User: The target is a dual specificity protein phosphatase from Geovibrionaceae.

Target sequence: MIKVSENLYVGNDTSCSMCDAEWAIVHACKTCHQKFLRYKKALPQNHPSYIVHLEKNHLFLNLVDMEKMFLPVFTHPIMKATFEFLDEQIPQRKVLIHCNQGQSRSAGLALAYMAKKNLIANADLKTAYVEFKKLYAPAQLGKGIGLYLGNFWAEVMAL

Starting minibinder: NLDEDIKKQVKIMEELFVAYREEDPGFEEELFKVKKSFEKFKEKHGDKYKKKSSELAKKLAEYGKYLELIFKEVEQ

All structures and effects discussed here are computed predictions, and real binding may differ.

In the binder's first helix, Tyr20 lies against target Met66, Lys68 and Leu71 and hydrogen-bonds to Lys68 and the Met69 backbone. Phe32, in the second helix, has no lasting contact. Would you expect tyrosine 20 to lysine with phenylalanine 32 to tyrosine to help engagement?

Reply: No, it should hinder engagement severely. No reliable bound arrangement emerges. Lysine probably cannot replace the ring against this loop, and it brings positive charge near target Lys68.

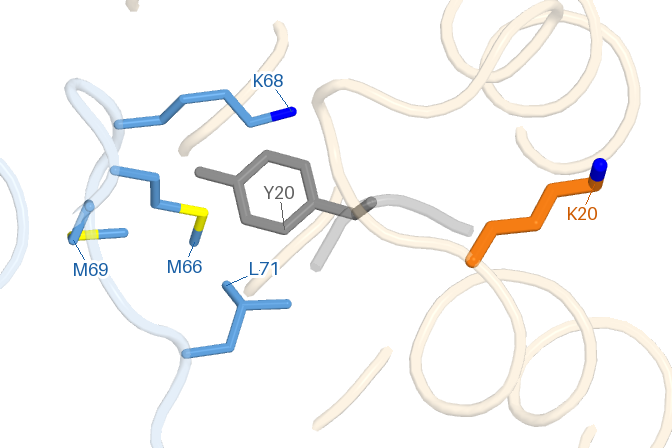
Tyrosine 20 to lysine, overlaid on the parent's pose near target Met66, Lys68, Met69 and Leu71, with the old side chain gray, the new orange and target residues blue. Only one of the repeated predictions is pictured each time, with dashes for its possible hydrogen bonds; the text goes by what most predictions agree on, which may be fewer bonds.

User: Binder Arg21 hydrogen-bonds to the target's Asn62 backbone and touches Phe74, while Leu69, in the fourth helix, meets target Met69. How would you describe the impact of arginine 21 to proline with leucine 69 to isoleucine?

Reply: Strongly negative, most likely. The predicted placement becomes uncertain. Proline lacks a backbone hydrogen-bond donor and may distort the first helix.

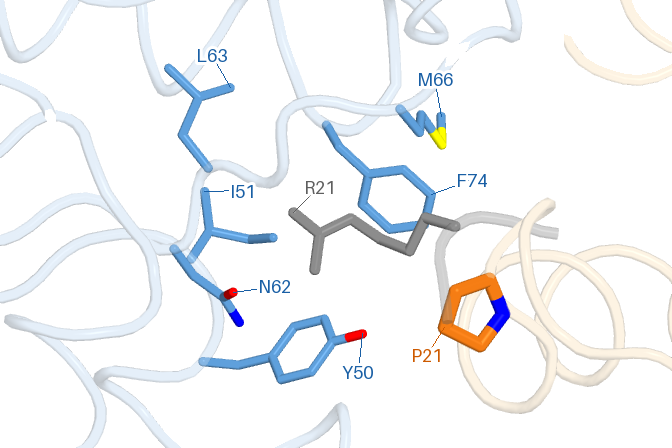
Arginine 21 to proline, overlaid on the parent's pose near target Tyr50, Asn62 and Phe74.

User: Binder Tyr63 rests on target Val73. Would tyrosine 63 to methionine with arginine 21 to methionine hurt the grip?

Reply: Yes, predicted binding weakens greatly. Met21 meets target Tyr50, Asn62 and Phe74 without the hydrogen bond, while Met63 only grazes Val73. Losing the ring at 63 may be the larger cost.

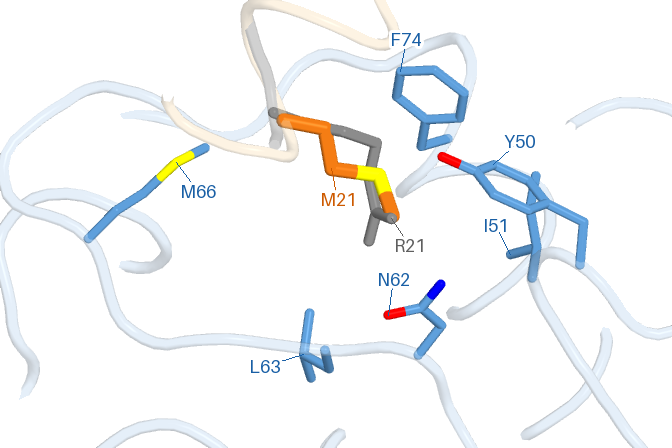
Arginine 21 to methionine beside target Tyr50, Asn62 and Phe74.

User: Binder Glu22 forms a salt bridge with target Lys30 and a hydrogen bond with Tyr50, and binder Ile70 contacts target Leu71. Would glutamate 22 to glycine with isoleucine 70 to tyrosine tighten or loosen the grip?

Reply: Loosen it sharply, as modelled, leaving no dependable pose. Glycine removes both polar links, and tyrosine may crowd target Leu71.

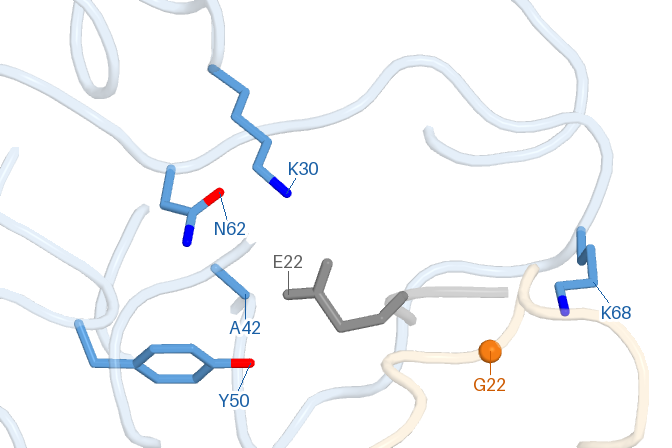
Glutamate 22 to glycine, overlaid on the parent's pose near target Lys30 and Tyr50.

User: Binder Phe17 nestles among target Leu71, Val73 and Phe74. Would you expect phenylalanine 17 to tyrosine with arginine 21 to tyrosine to help?

Reply: No, it should hinder engagement. Tyr21 keeps the bond to target Asn62 and touches Met66 and Phe74, but Tyr17 loses Phe74. Binder Glu73 also drops its hydrogen bond to the target's Met69 backbone. A hydroxyl probably suits the oily patch around 17 poorly.

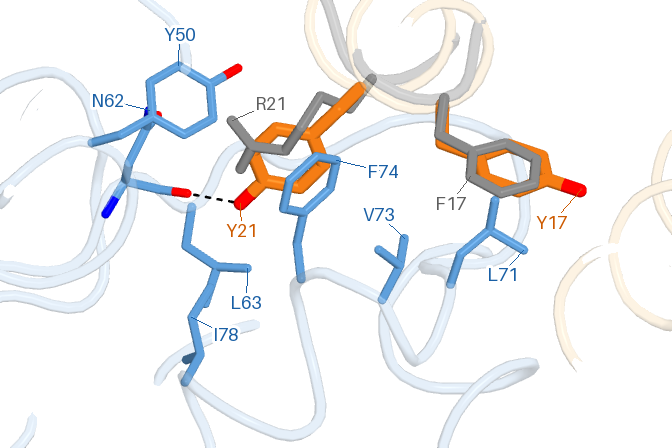
Phenylalanine 17 and arginine 21 to tyrosine near target Asn62, Leu71, Val73 and Phe74.

User: Binder Tyr66 leans on target Pro72 and Phe152, near Tyr63 on Val73. What is the impact of tyrosine 66 to lysine with tyrosine 63 to phenylalanine?

Reply: Very negative, most likely, with no convincing complex predicted. Phenylalanine preserves the ring, so lysine's charge on a nonpolar surface is the likelier cause.

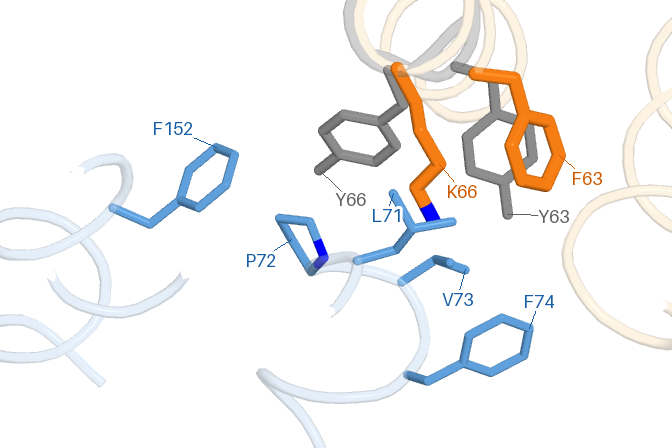
Tyrosine 66 to lysine and tyrosine 63 to phenylalanine, overlaid on the parent's pose near target Pro72, Val73 and Phe152.

User: Binder Glu73 touches target Lys68 and, like Tyr20, hydrogen-bonds to the Met69 backbone. Would glutamate 73 to valine with tyrosine 20 to phenylalanine hurt the grip?

Reply: Yes, expected binding falls steeply. Phe20 still touches target Lys68 and Leu71, but Val73 makes no lasting contact. Neither side chain can hydrogen-bond, which probably leaves the loop unanchored.

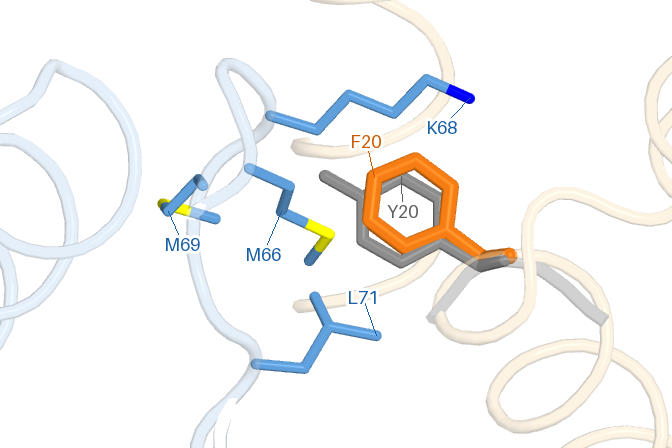
Tyrosine 20 to phenylalanine beside target Lys68, Met69 and Leu71.

User: Binder Val18 touches target Gln45 and Phe74, next to Phe17 on its nonpolar patch. Would phenylalanine 17 to leucine with valine 18 to threonine tighten or loosen the grip?

Reply: Loosen it considerably, the model suggests. Leu17 loses target Val73, and Thr18 trades its packing for a hydrogen bond to Gln45. That bond apparently cannot repay the lost nonpolar contact.

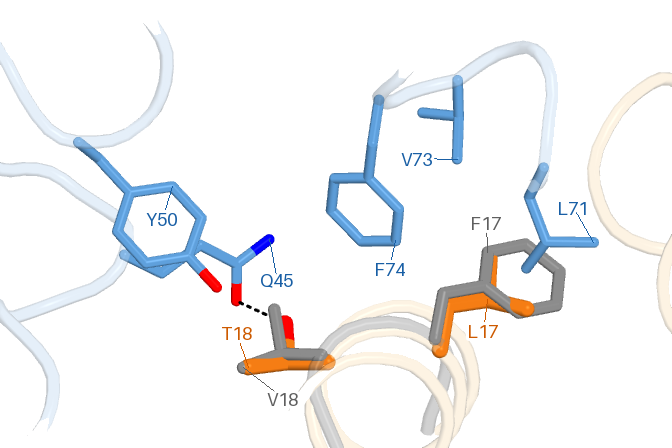
Phenylalanine 17 to leucine and valine 18 to threonine near target Gln45, Val73 and Phe74.

User: Would you expect tyrosine 20 to leucine with tyrosine 63 to isoleucine to help, replacing the rings on the target's Lys68 loop and Val73?

Reply: No, it should hinder engagement badly. The binder finds no settled position. Both replacements are shorter and lack a hydroxyl, so hydrophobicity alone seems insufficient.

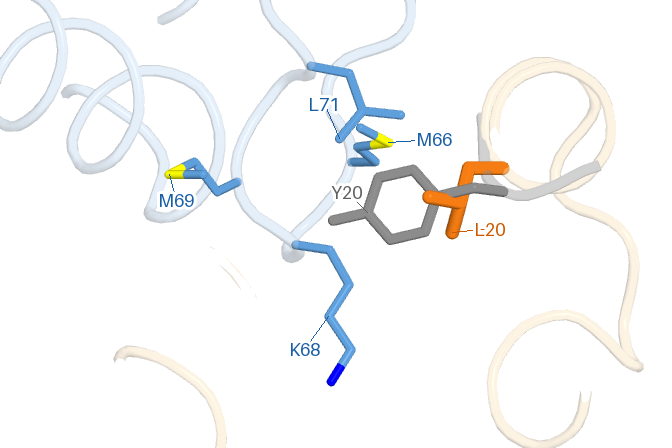
Tyrosine 20 to leucine beside target Met66, Lys68, Met69 and Leu71.

User: How would you describe arginine 21 to tyrosine with tyrosine 66 to isoleucine, at the contacts with target Asn62 and Phe74, and Pro72 and Phe152?

Reply: Negligible in its effect, most likely. Tyr21 keeps arginine's partners and adds target Ile51. Ile66 retains only Pro72, but binder Leu69 now reaches Phe152, perhaps compensating. This tolerance of Tyr21 suggests Tyr17 was the earlier liability. The parent sequence is still the starting one.

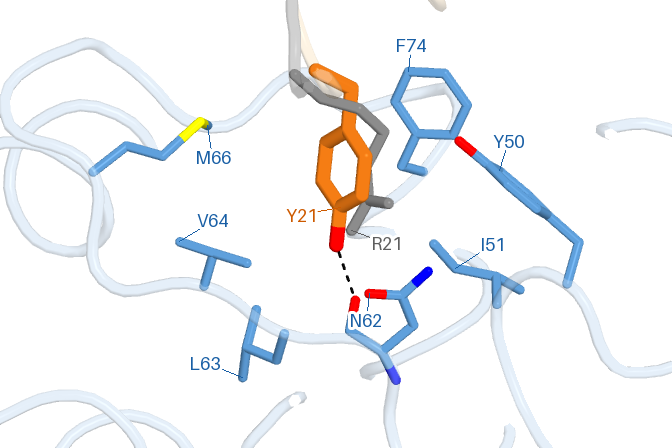
Arginine 21 to tyrosine beside target Ile51, Asn62 and Phe74.

User: Would phenylalanine 17 to isoleucine with glutamate 22 to tyrosine, at the target's Leu71 patch and Lys30 salt bridge, hurt the grip?

Reply: Yes, predicted binding suffers heavily, and no trustworthy pose remains. Isoleucine probably underfills the patch, while tyrosine offers Lys30 no opposite charge.

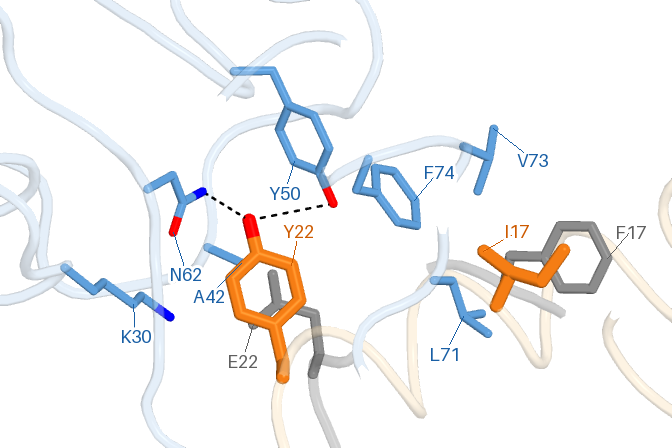
Phenylalanine 17 to isoleucine and glutamate 22 to tyrosine near target Lys30, Tyr50, Leu71 and Phe74.

User: Binder Tyr20 bonds to target Met69, and Glu22 to Lys30 and Tyr50. Would tyrosine 20 to phenylalanine with glutamate 22 to glutamine tighten or loosen the grip?

Reply: Loosen it greatly, by prediction. Phe20 keeps its packing but no hydrogen bonds, and Gln22 holds nothing steadily. Shapes barely change, which points to the missing hydroxyl, the missing charge or both.

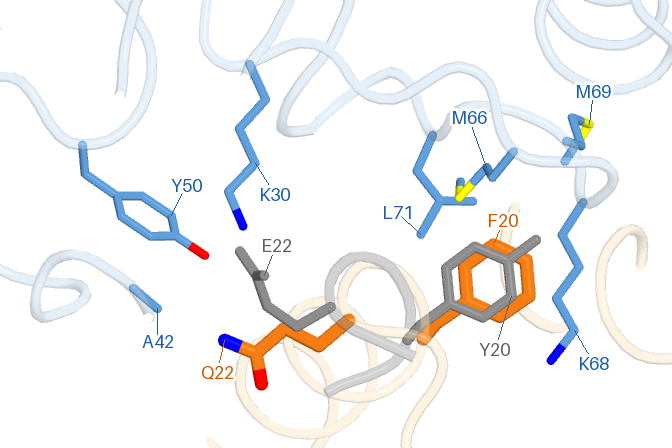
Tyrosine 20 to phenylalanine and glutamate 22 to glutamine near target Lys30, Tyr50, Lys68 and Met69.

User: Binder Glu15 just brushes target Gln45, and Arg21 meets Asn62 and Phe74. Would you expect glutamate 15 to aspartate with arginine 21 to leucine to help?

Reply: Yes, it should help. Asp15 still only brushes Gln45, while Leu21 gives up the hydrogen bond and sits against target Tyr50 and Phe74. Leucine plausibly suits those aromatic rings, though the two substitutions' effects cannot be separated. This mutant becomes the parent sequence.

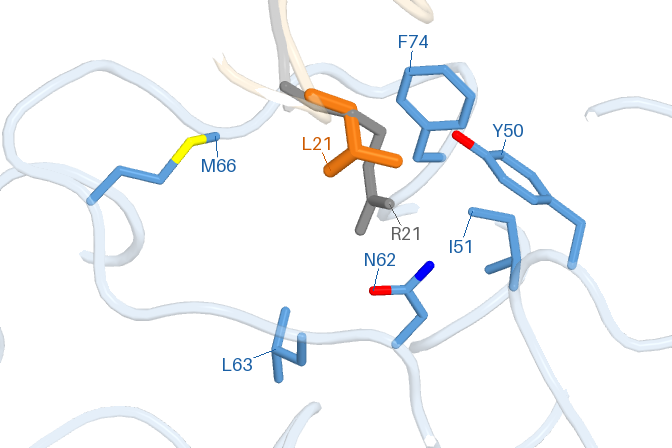
Arginine 21 to leucine beside target Tyr50, Asn62 and Phe74.

User: Binder Leu69 now touches target Met69 and Phe152, and Glu73 still holds Lys68 and Met69. What is the impact of leucine 69 to phenylalanine with glutamate 73 to phenylalanine?

Reply: Negative, most likely. Phe69 keeps leucine's partners, but Phe73 shifts to target Leu147, and binder Tyr66 loses Phe152. Giving up glutamate's hydrogen bond to the loop may explain the predicted decline.

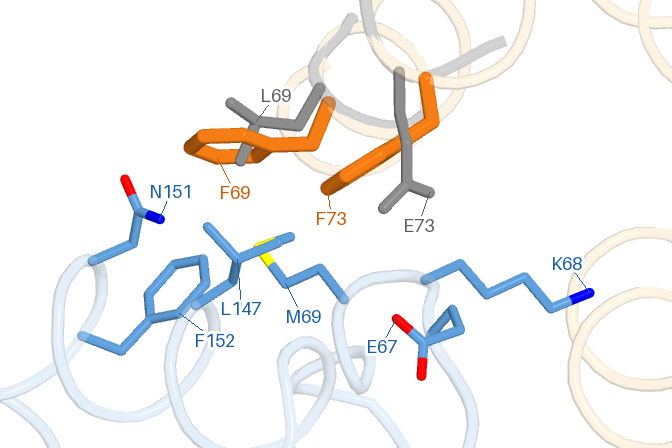
Leucine 69 and glutamate 73 to phenylalanine near target Lys68, Met69, Leu147 and Phe152.

User: Binder Glu62 has no lasting target contact. Would glutamate 62 to aspartate with leucine 69 to phenylalanine, against target Met69 and Phe152, hurt the grip?

Reply: No, it should improve it. Asp62 stays out of contact, while Phe69 adds target Asn151. The larger ring probably fills this site better, implicating Phe73 in the previous mutant, although Asp62 may contribute. Both substitutions join the parent sequence.

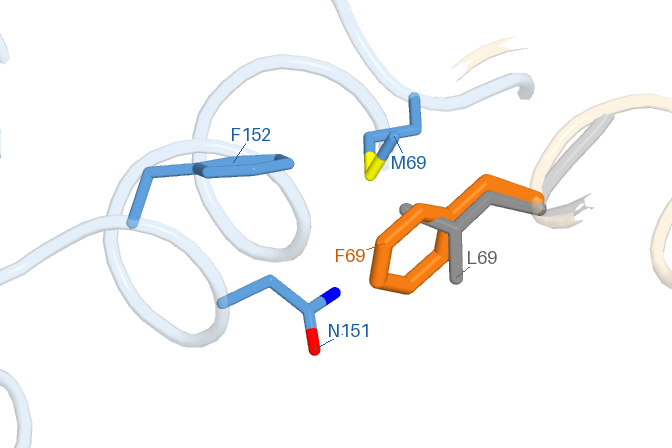
Leucine 69 to phenylalanine beside target Met69, Asn151 and Phe152.

User: Binder Leu21 contacts target Tyr50 and Phe74, and Glu22 engages Lys30, Ala42 and Tyr50. Would leucine 21 to glutamate with glutamate 22 to methionine tighten or loosen the grip?

Reply: Loosen it drastically, as computed, with no well-defined pose. Moving the charge along one position likely puts it against aromatic rings and leaves target Lys30 unpaired.

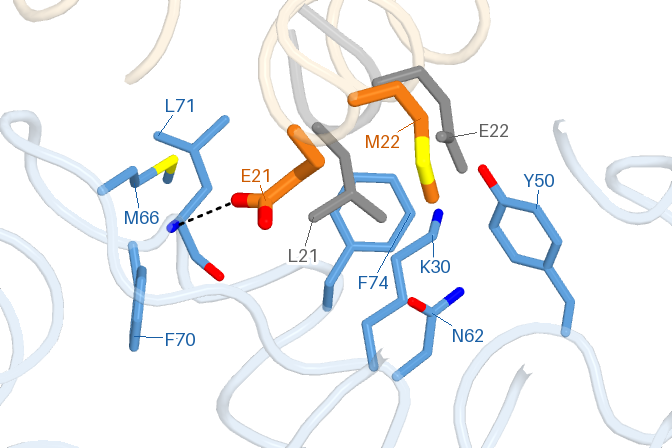
Leucine 21 to glutamate and glutamate 22 to methionine near target Lys30, Tyr50 and Phe74.

User: Which design comes out best, and what does this target want?

Reply: The best carries Asp15, Leu21, Asp62 and Phe69. Its interface is confidently modelled, with Asp15 now hydrogen-bonding to target Gln45, and it is predicted to bind better than the start.

Final sequence: NLDEDIKKQVKIMEDLFVAYLEEDPGFEEELFKVKKSFEKFKEKHGDKYKKKSSELAKKLADYGKYLEFIFKEVEQ

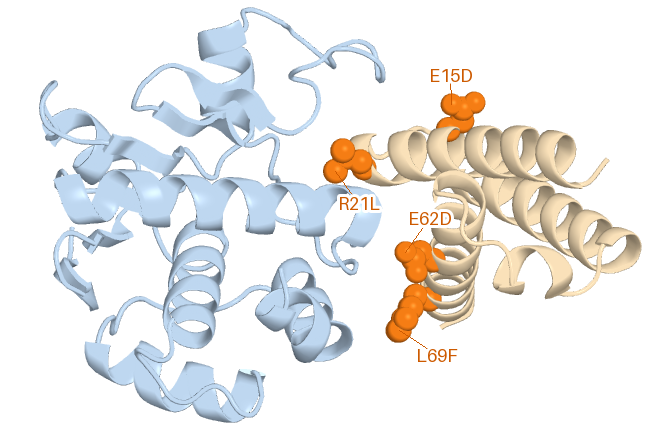
The final complex, with the target pale blue, the binder pale orange and side chains changed from the start as orange spheres.

The predictions favor a nonpolar core on the binder's first and fourth helices: Phe17 on target Leu71, Val73 and Phe74, Leu21 against Tyr50 and Phe74, and Phe69 between Met69 and Phe152. Binder Val18, Tyr63, Tyr66 and Ile70 complete it, with isoleucine apparently tolerated at 66.

They also favor keeping the polar anchors: binder Glu22 for target Lys30 and Tyr50, and Tyr20 and Glu73 for the Met69 backbone. They disfavor replacing those anchors or Phe17, putting proline or glutamate at 21, and putting lysine at 66. Because substitutions come in pairs, each preference remains an inference.